User: What does the starting design look like, and how does it sit on its target, a DUF971 domain-containing protein from a Chlamydiota bacterium?

Target: MKEILLEMRQIGATTIELTYSDGVIKKLHLETVQKNCGCTRCKGGQAVAHPGVSVSKVSTVGRFGLKFYFLKGCQQGIYGHKQLRDIPCDF

Starting antibody Fv: VH: EVQLVESGGDLVKPGGSLKLSCAASGFTFQWSGLSWVRQTPDKRLEWVATIRFDGAGKYYPDTVKGRFTISRDNAKNTLYLQMSSLKSEDTAMYYCTRRAYDRDGTVLGLGYWGQGTSVTVSS VL: NIMMTQSPSSLAVSAGEKVTMNCKSSQSLFSSKQNKNLLAWYQQKPGQSPKLLIYWASNRYSGVPDRFTGSGSGTDFTLTISSVQTEDLAVYYCHQVLNLVILTFGGGTKLEIK

Backbone model:
Amino acid sequence: MKEILLEMRQIGATTIELTYSDGVIKKLHLETVQKNCGCTRCKGGQAVAHPGVSVSKVSTVGRFGLKFYFLKGCQQGIYGHKQLRDIPCDF
Amino acid sequence: EVQLVESGGDLVKPGGSLKLSCAASGFTFQWSGLSWVRQTPDKRLEWVATIRFDGAGKYYPDTVKGRFTISRDNAKNTLYLQMSSLKSEDTAMYYCTRRAYDRDGTVLGLGYWGQGTSVTVSS
Amino acid sequence: NIMMTQSPSSLAVSAGEKVTMNCKSSQSLFSSKQNKNLLAWYQQKPGQSPKLLIYWASNRYSGVPDRFTGSGSGTDFTLTISSVQTEDLAVYYCHQVLNLVILTFGGGTKLEIK
């Protein structure tokens, strides 16, 4: 079975958990997600993650990834499912 | 408090169609994956369908694939099961279910079940 | 798919007796990622929906009396009721929690009180 993102949970304002079909759970601060932005500007070394950042919305982008609508900082990044799964858990 | 309420079960003839609903509250529905599980008259529990939080992934056993469609309306916090080409072996109590997590965010099992809605397929 | 087999299919005991029922999976349910055996037990009383009873093979869910004990590992699991009470009349199901998409259950063990 492919590792499929099945659901997610927001824990408080600043933490997200991603649950995959094989039982893996990624526990991430939203700041950590923001640090991993892959948009052109952030890849160019201009990524700025805001401590304690939250989101207003998380949406899917086709079958490939998620877009996080951060309340501060870069909102351009699209985060691939493999990319998100490969981020080390914060806790 | 998490609540799941199924509806739409009925008596239908073989070959007929029926759409079940599951109204949800008490959790962030748009971010939760959900499943339908049915209980046949002999009391066996049988998985029917699973849907990804965004509706982009839908999964079925071979017994219902091609006949049943799981769907969701995240604006209405409602899960659906569209059933077509119904057979007598589809007679069951249909439950919608959701995973429970512990305090540390690890999956425990299916912690939330609705009361069920009864489907009878009979001539 | 992960096949789940329960035995016995039914049993009848007097109140106060010890009851043991078994669940076997076609593959190991031990997750090294989580360091847990990913097996759940459910209790379904007459006219009710199933409710989660035991998780991770041996942990009682909230509100479950301590007379219910889950044990086992790998492919072989046991649910024990140390002193059966009349309200324990139910069907008991095991469920693998390793695959979160394809849900598979044991066939159930029906417990009756003489």

Reply: All structures and outcomes here are computed, and none has been tested experimentally. Numbering is sequential along each chain, with H: marking heavy-chain residues, L: light-chain residues and no prefix the target's.

The heavy chain lies along the Leu6–Arg9 strand, where H:Phe53, H:Gly33 and H:Trp31 make backbone hydrogen bonds to Leu6, Glu7 and Met8. H:Arg99 and H:Tyr101 also engage Glu7, while the light chain covers the turn around Ser21.

User: Are H:Arg99Asn and H:Gly105His, taken together, worth keeping?

Reply: Not especially; predicted binding barely changes, so the starting design stays. In CDR-H3, the salt bridge from position 99 to Glu7 becomes a hydrogen bond. H:His105 hydrogen-bonds to Arg9 and Glu17, which glycine only grazes, but H:Phe53 and L:Val101 lose their packing against Leu6. Gains and losses may cancel.

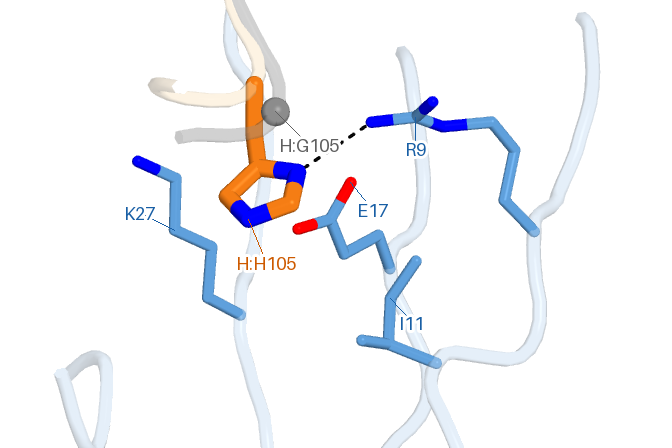
H:Gly105His near Arg9, Ile11, Glu17 and Lys27, with the old residue gray, the new one orange and the target blue. In every panel, a dashed line is a polar contact in that particular model; the text counts only contacts that most of the models share.

User: Does H:Tyr101Trp outperform the starting design?

Reply: No, it is predicted to underperform badly, with no reliable placement on the target. This CDR-H3 tyrosine hydrogen-bonds to Glu7 and Thr19 and rests against Arg9 and Ile25. Tryptophan is bulkier and lacks the hydroxyl, so it probably cannot reproduce that fit.

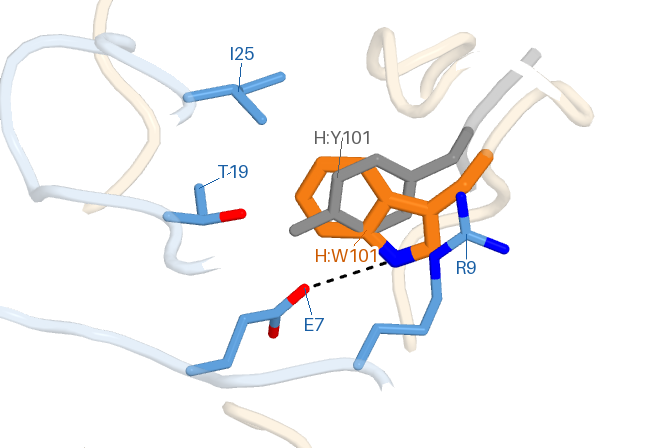
H:Tyr101Trp with Glu7, Arg9, Thr19 and Ile25.

User: Does pairing H:Phe53Trp with H:Thr106Ser hurt binding?

Reply: No, it is predicted to help, and this becomes the best design so far. In CDR-H2, H:Trp53 keeps the backbone bond to Leu6 and trades contact with Thr60 for Ser59 and Leu66. H:Ser106 brushes Ile25 and Lys27, as threonine does. The larger ring reaching hydrophobic Leu66 is a plausible explanation, but this step cannot separate the swaps.

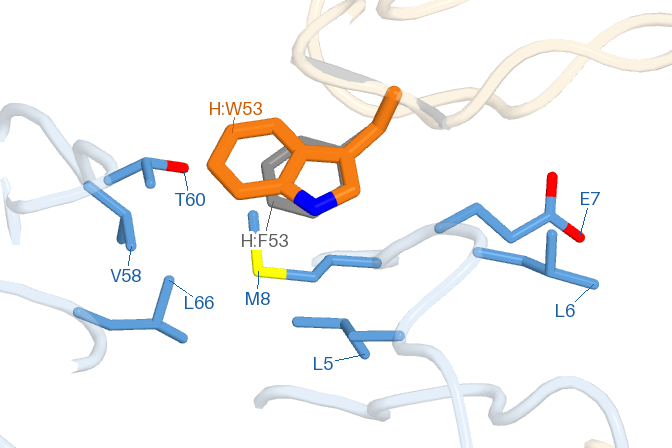
H:Phe53Trp beside the Leu5–Met8 stretch, Val58, Thr60 and Leu66.

User: How does L:Leu100Met rank against that design?

Reply: Below it in predicted binding, so leucine stays. In CDR-L3, leucine nestles against Leu6, Ser21 and Gly23 and bonds backbone to backbone with Ser21. Methionine gives these up for Thr19, and L:Val101 loses Ser21 too, although L:Lys33 gains bonds to Asp22. The branched side chain seems to seat this loop better.

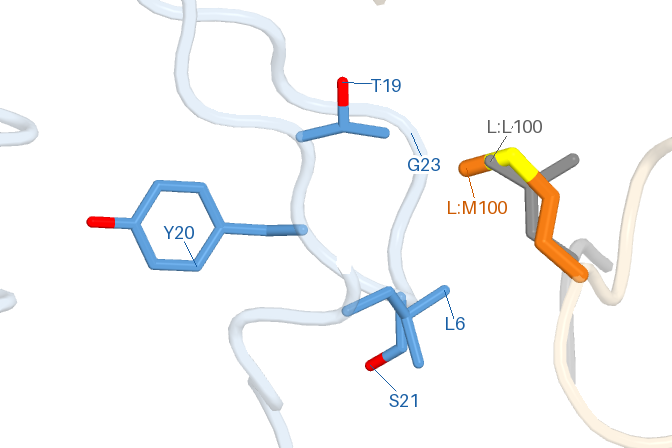
L:Leu100Met with Leu6, Thr19, Tyr20, Ser21 and Gly23.

User: How does H:Tyr59Val alter recognition of the target?

Reply: Predicted recognition worsens sharply, leaving no credible binding pose. This CDR-H2 tyrosine leans on Ile4. Valine may be too short to reach it, though that contact alone hardly explains so large a drop.

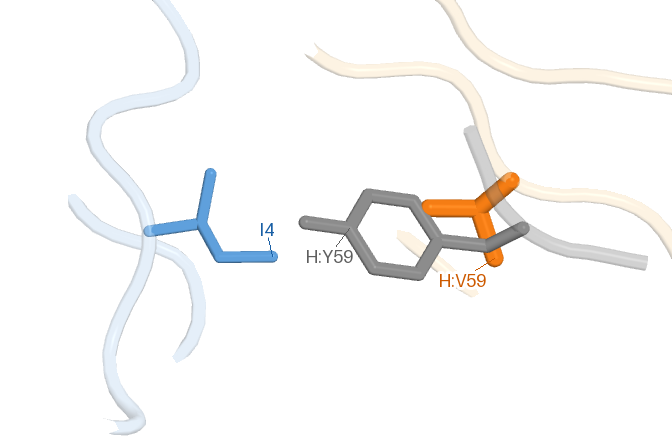
H:Tyr59Val next to Ile4.

User: Is H:Ser106Gln a better, worse or equivalent binder?

Reply: A much worse one, by prediction. Serine skims Ile25 and Lys27, glutamine skims only Ile25, and L:Lys33 gains a salt bridge to Asp22. These small changes don't account for the result; perhaps CDR-H3 needs a short side chain here.

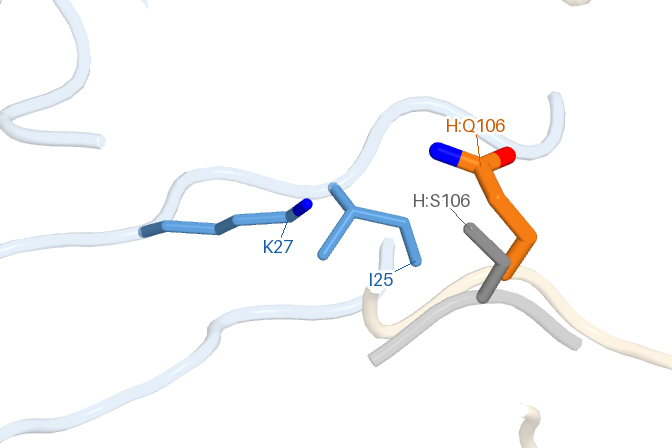
H:Ser106Gln near Ile25 and Lys27.

User: Would H:Trp31Lys be worth adopting?

Reply: No, predicted binding falls steeply, and no dependable complex forms. In CDR-H1, tryptophan lies across Met8, Arg9, Gln10 and Val58. Lysine offers no flat surface and brings positive charge near Arg9, either of which could matter.

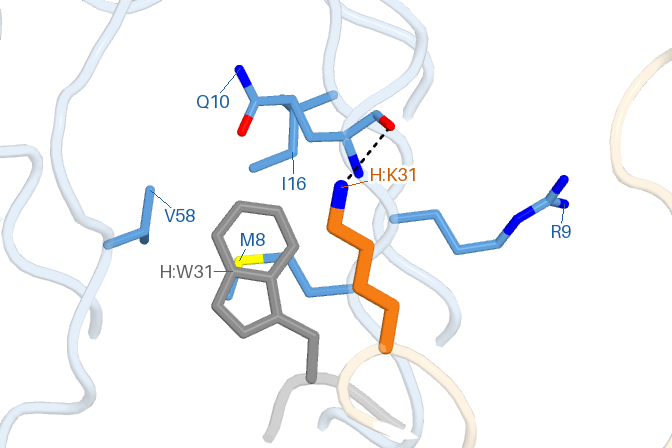
H:Trp31Lys with Met8, Arg9, Gln10, Ile16 and Val58.

User: Does H:Trp31Tyr beat the best design so far?

Reply: Yes, it is predicted to bind better, and it is carried forward. Tyrosine keeps both the backbone bond and the packing with Met8. It gives up the other packing but hydrogen-bonds to Val58's backbone, while H:Tyr101 loses some contact with Thr19. A ring tipped with a hydroxyl apparently suits this spot better than a broader one.

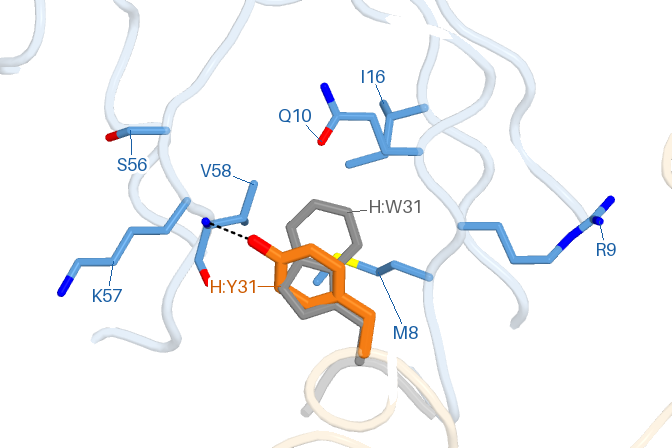
H:Trp31Tyr with Met8, Arg9, Gln10, Ile16 and the Ser56–Val58 stretch.

User: Does H:Tyr31Glu harm binding?

Reply: Yes, severely in the prediction, which finds no convincing pose. Glutamate has no ring to lay against Met8 and cannot ordinarily donate a hydrogen bond to Val58's backbone. Since both charges fare badly here, the missing ring is a likely common cause.

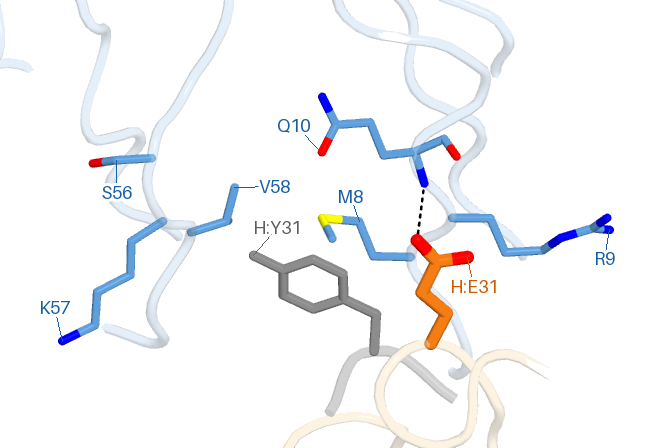
H:Tyr31Glu with the Met8–Gln10 and Ser56–Val58 stretches.

User: Where does L:Val101Asp rank?

Reply: Far below the best design so far in predicted binding, with no trustworthy placement. This CDR-L3 valine sits against Leu6 and Ser21, and burying a charge beside leucine is probably costly.

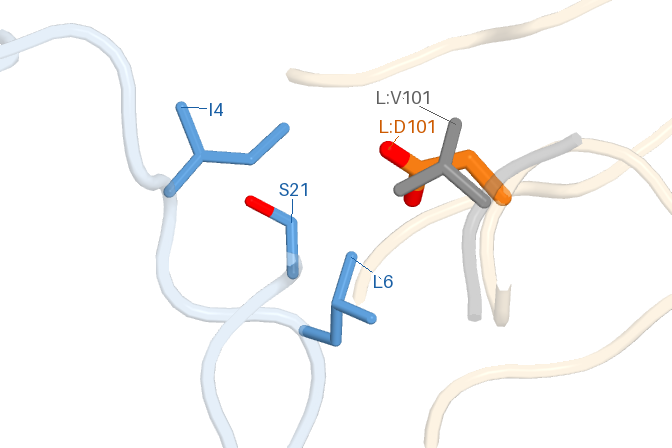
L:Val101Asp with Ile4, Leu6 and Ser21.

User: What does H:Arg99Leu do to recognition?

Reply: Predicted recognition improves, making this the best design so far. Arginine presses against Leu6 and Glu7 and forms a salt bridge with the latter, whereas leucine only grazes them. Meanwhile, L:Leu100 gains contact with Gly23, and L:Val101 with Ile4. The shorter, neutral side chain may let the light chain settle closer. The salt bridge looks dispensable, as the asparagine variant also suggests.

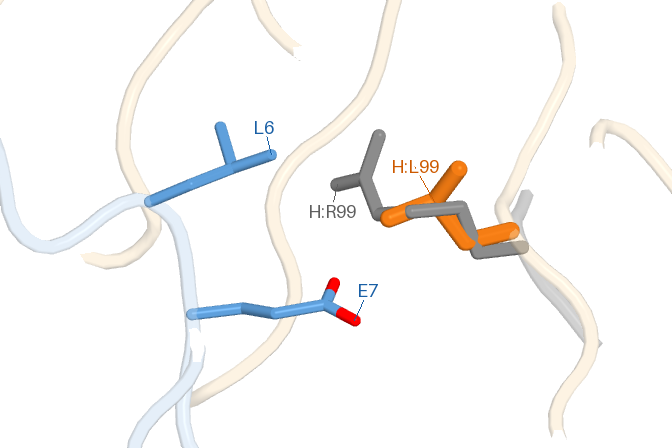
H:Arg99Leu beside Leu6 and Glu7.

User: Is H:Arg52His with L:Leu100His better, worse or equivalent?

Reply: Far worse in predicted binding, with no settled pose. H:Arg52 in CDR-H2 rests on Ile4, and L:Leu100 holds Ser21 and Gly23. Rigid, polar histidine may fit either place poorly, but the blame cannot be divided.

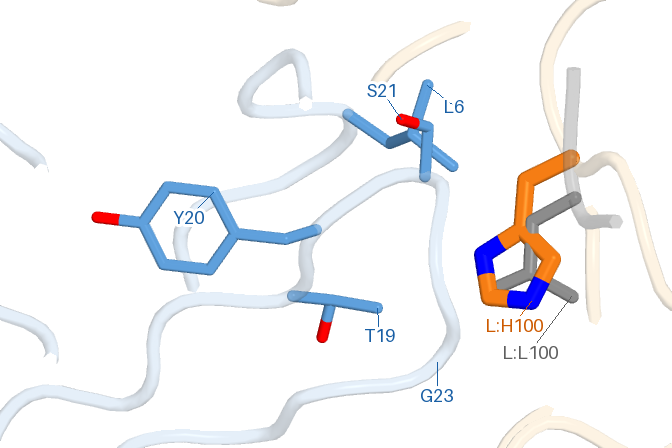
L:Leu100His with Leu6, Thr19, Tyr20, Ser21 and Gly23.

User: Are H:Gly33Glu and H:Leu99Tyr worth keeping as a pair?

Reply: No, predicted binding declines drastically, and the antibody cannot be placed reliably. H:Gly33 bonds to Glu7 through its backbone, and H:Leu99 lies lightly against Leu6 and Glu7. Both swaps add bulk there, and glutamate adds a like charge, so either could be responsible.

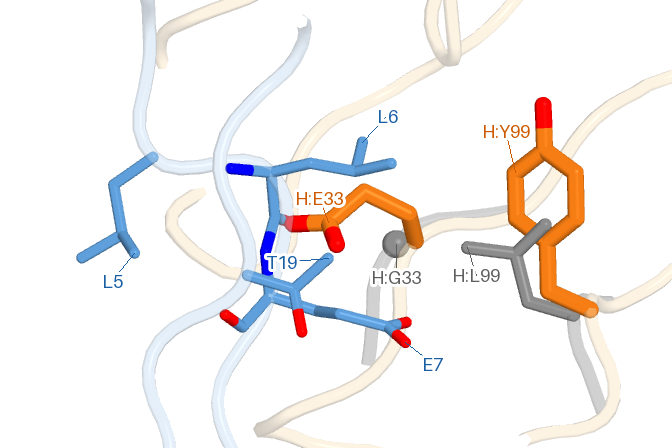
H:Gly33Glu and H:Leu99Tyr, laid onto the earlier design's pose, with Leu5, Leu6, Glu7 and Thr19.

User: Does H:Tyr31Gln with H:Tyr101Thr outperform the best design so far?

Reply: No, it is predicted to do far worse, yielding no credible complex. The pair removes one tyrosine spanning Met8 and Val58 and another bonding to Glu7 and Thr19. Other swaps show that both positions are sensitive, but neither change is isolated here.

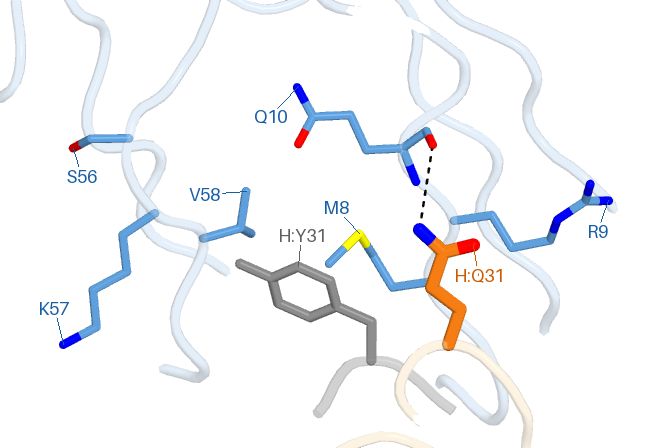
H:Tyr31Gln with the Met8–Gln10 and Ser56–Val58 stretches.

User: Does H:Arg52Trp hurt binding?

Reply: Yes, heavily by prediction, with no dependable pose. Arginine's flexible chain lies against Ile4, where a wide, stiff ring may not fit. The histidine variant is consistent with that, though this contact alone doesn't establish the cause.

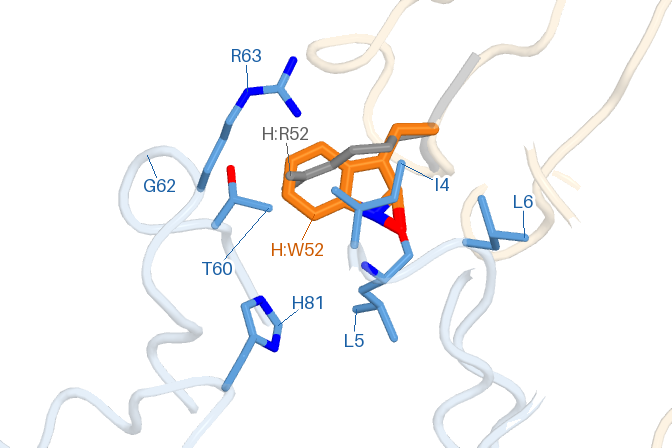
H:Arg52Trp with the Ile4–Leu6 stretch, Thr60, Gly62, Arg63 and His81.

User: Which design comes out best overall?

Reply: The one carrying H:Trp31Tyr, H:Phe53Trp, H:Arg99Leu and H:Thr106Ser. It is predicted to bind far better than the starting design, with a confidently modelled interface.

Final design: VH: EVQLVESGGDLVKPGGSLKLSCAASGFTFQYSGLSWVRQTPDKRLEWVATIRWDGAGKYYPDTVKGRFTISRDNAKNTLYLQMSSLKSEDTAMYYCTRLAYDRDGSVLGLGYWGQGTSVTVSS VL: NIMMTQSPSSLAVSAGEKVTMNCKSSQSLFSSKQNKNLLAWYQQKPGQSPKLLIYWASNRYSGVPDRFTGSGSGTDFTLTISSVQTEDLAVYYCHQVLNLVILTFGGGTKLEIK

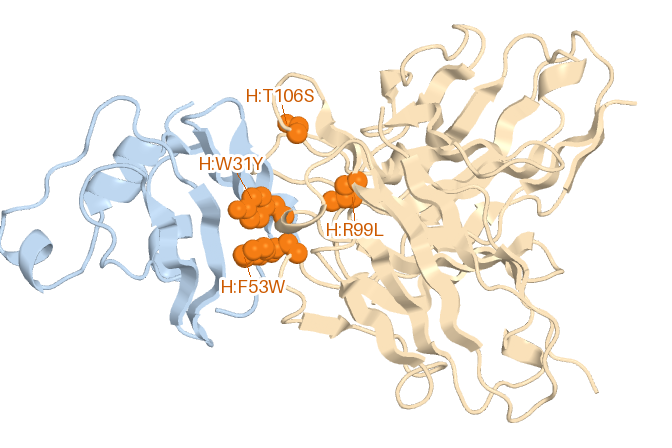
The whole final complex, with the target pale blue, the binder pale orange and side chains that differ from the start as orange spheres.

User: What does this target want from a binder?

Reply: The predictions favor backbone hydrogen bonds along Leu6–Met8, flanked by aromatic rings: H:Tyr31 at Met8 and Val58, H:Trp53 reaching Leu66, and H:Tyr101 bonding to Glu7 and Thr19. They favor H:Arg52 and H:Tyr59 against Ile4, and the branched hydrophobic L:Leu100 and L:Val101 around Ser21. Leucine is preferred to arginine at H:99, despite nearby Glu7, and a small residue suits H:106.

They disfavor charge at H:31, aspartate at L:101, tryptophan at H:52 or H:101, valine at H:59, methionine at L:100 and glutamine at H:106. Crowding Glu7 from H:33 and H:99 also looks risky, though the evidence comes only from a paired swap.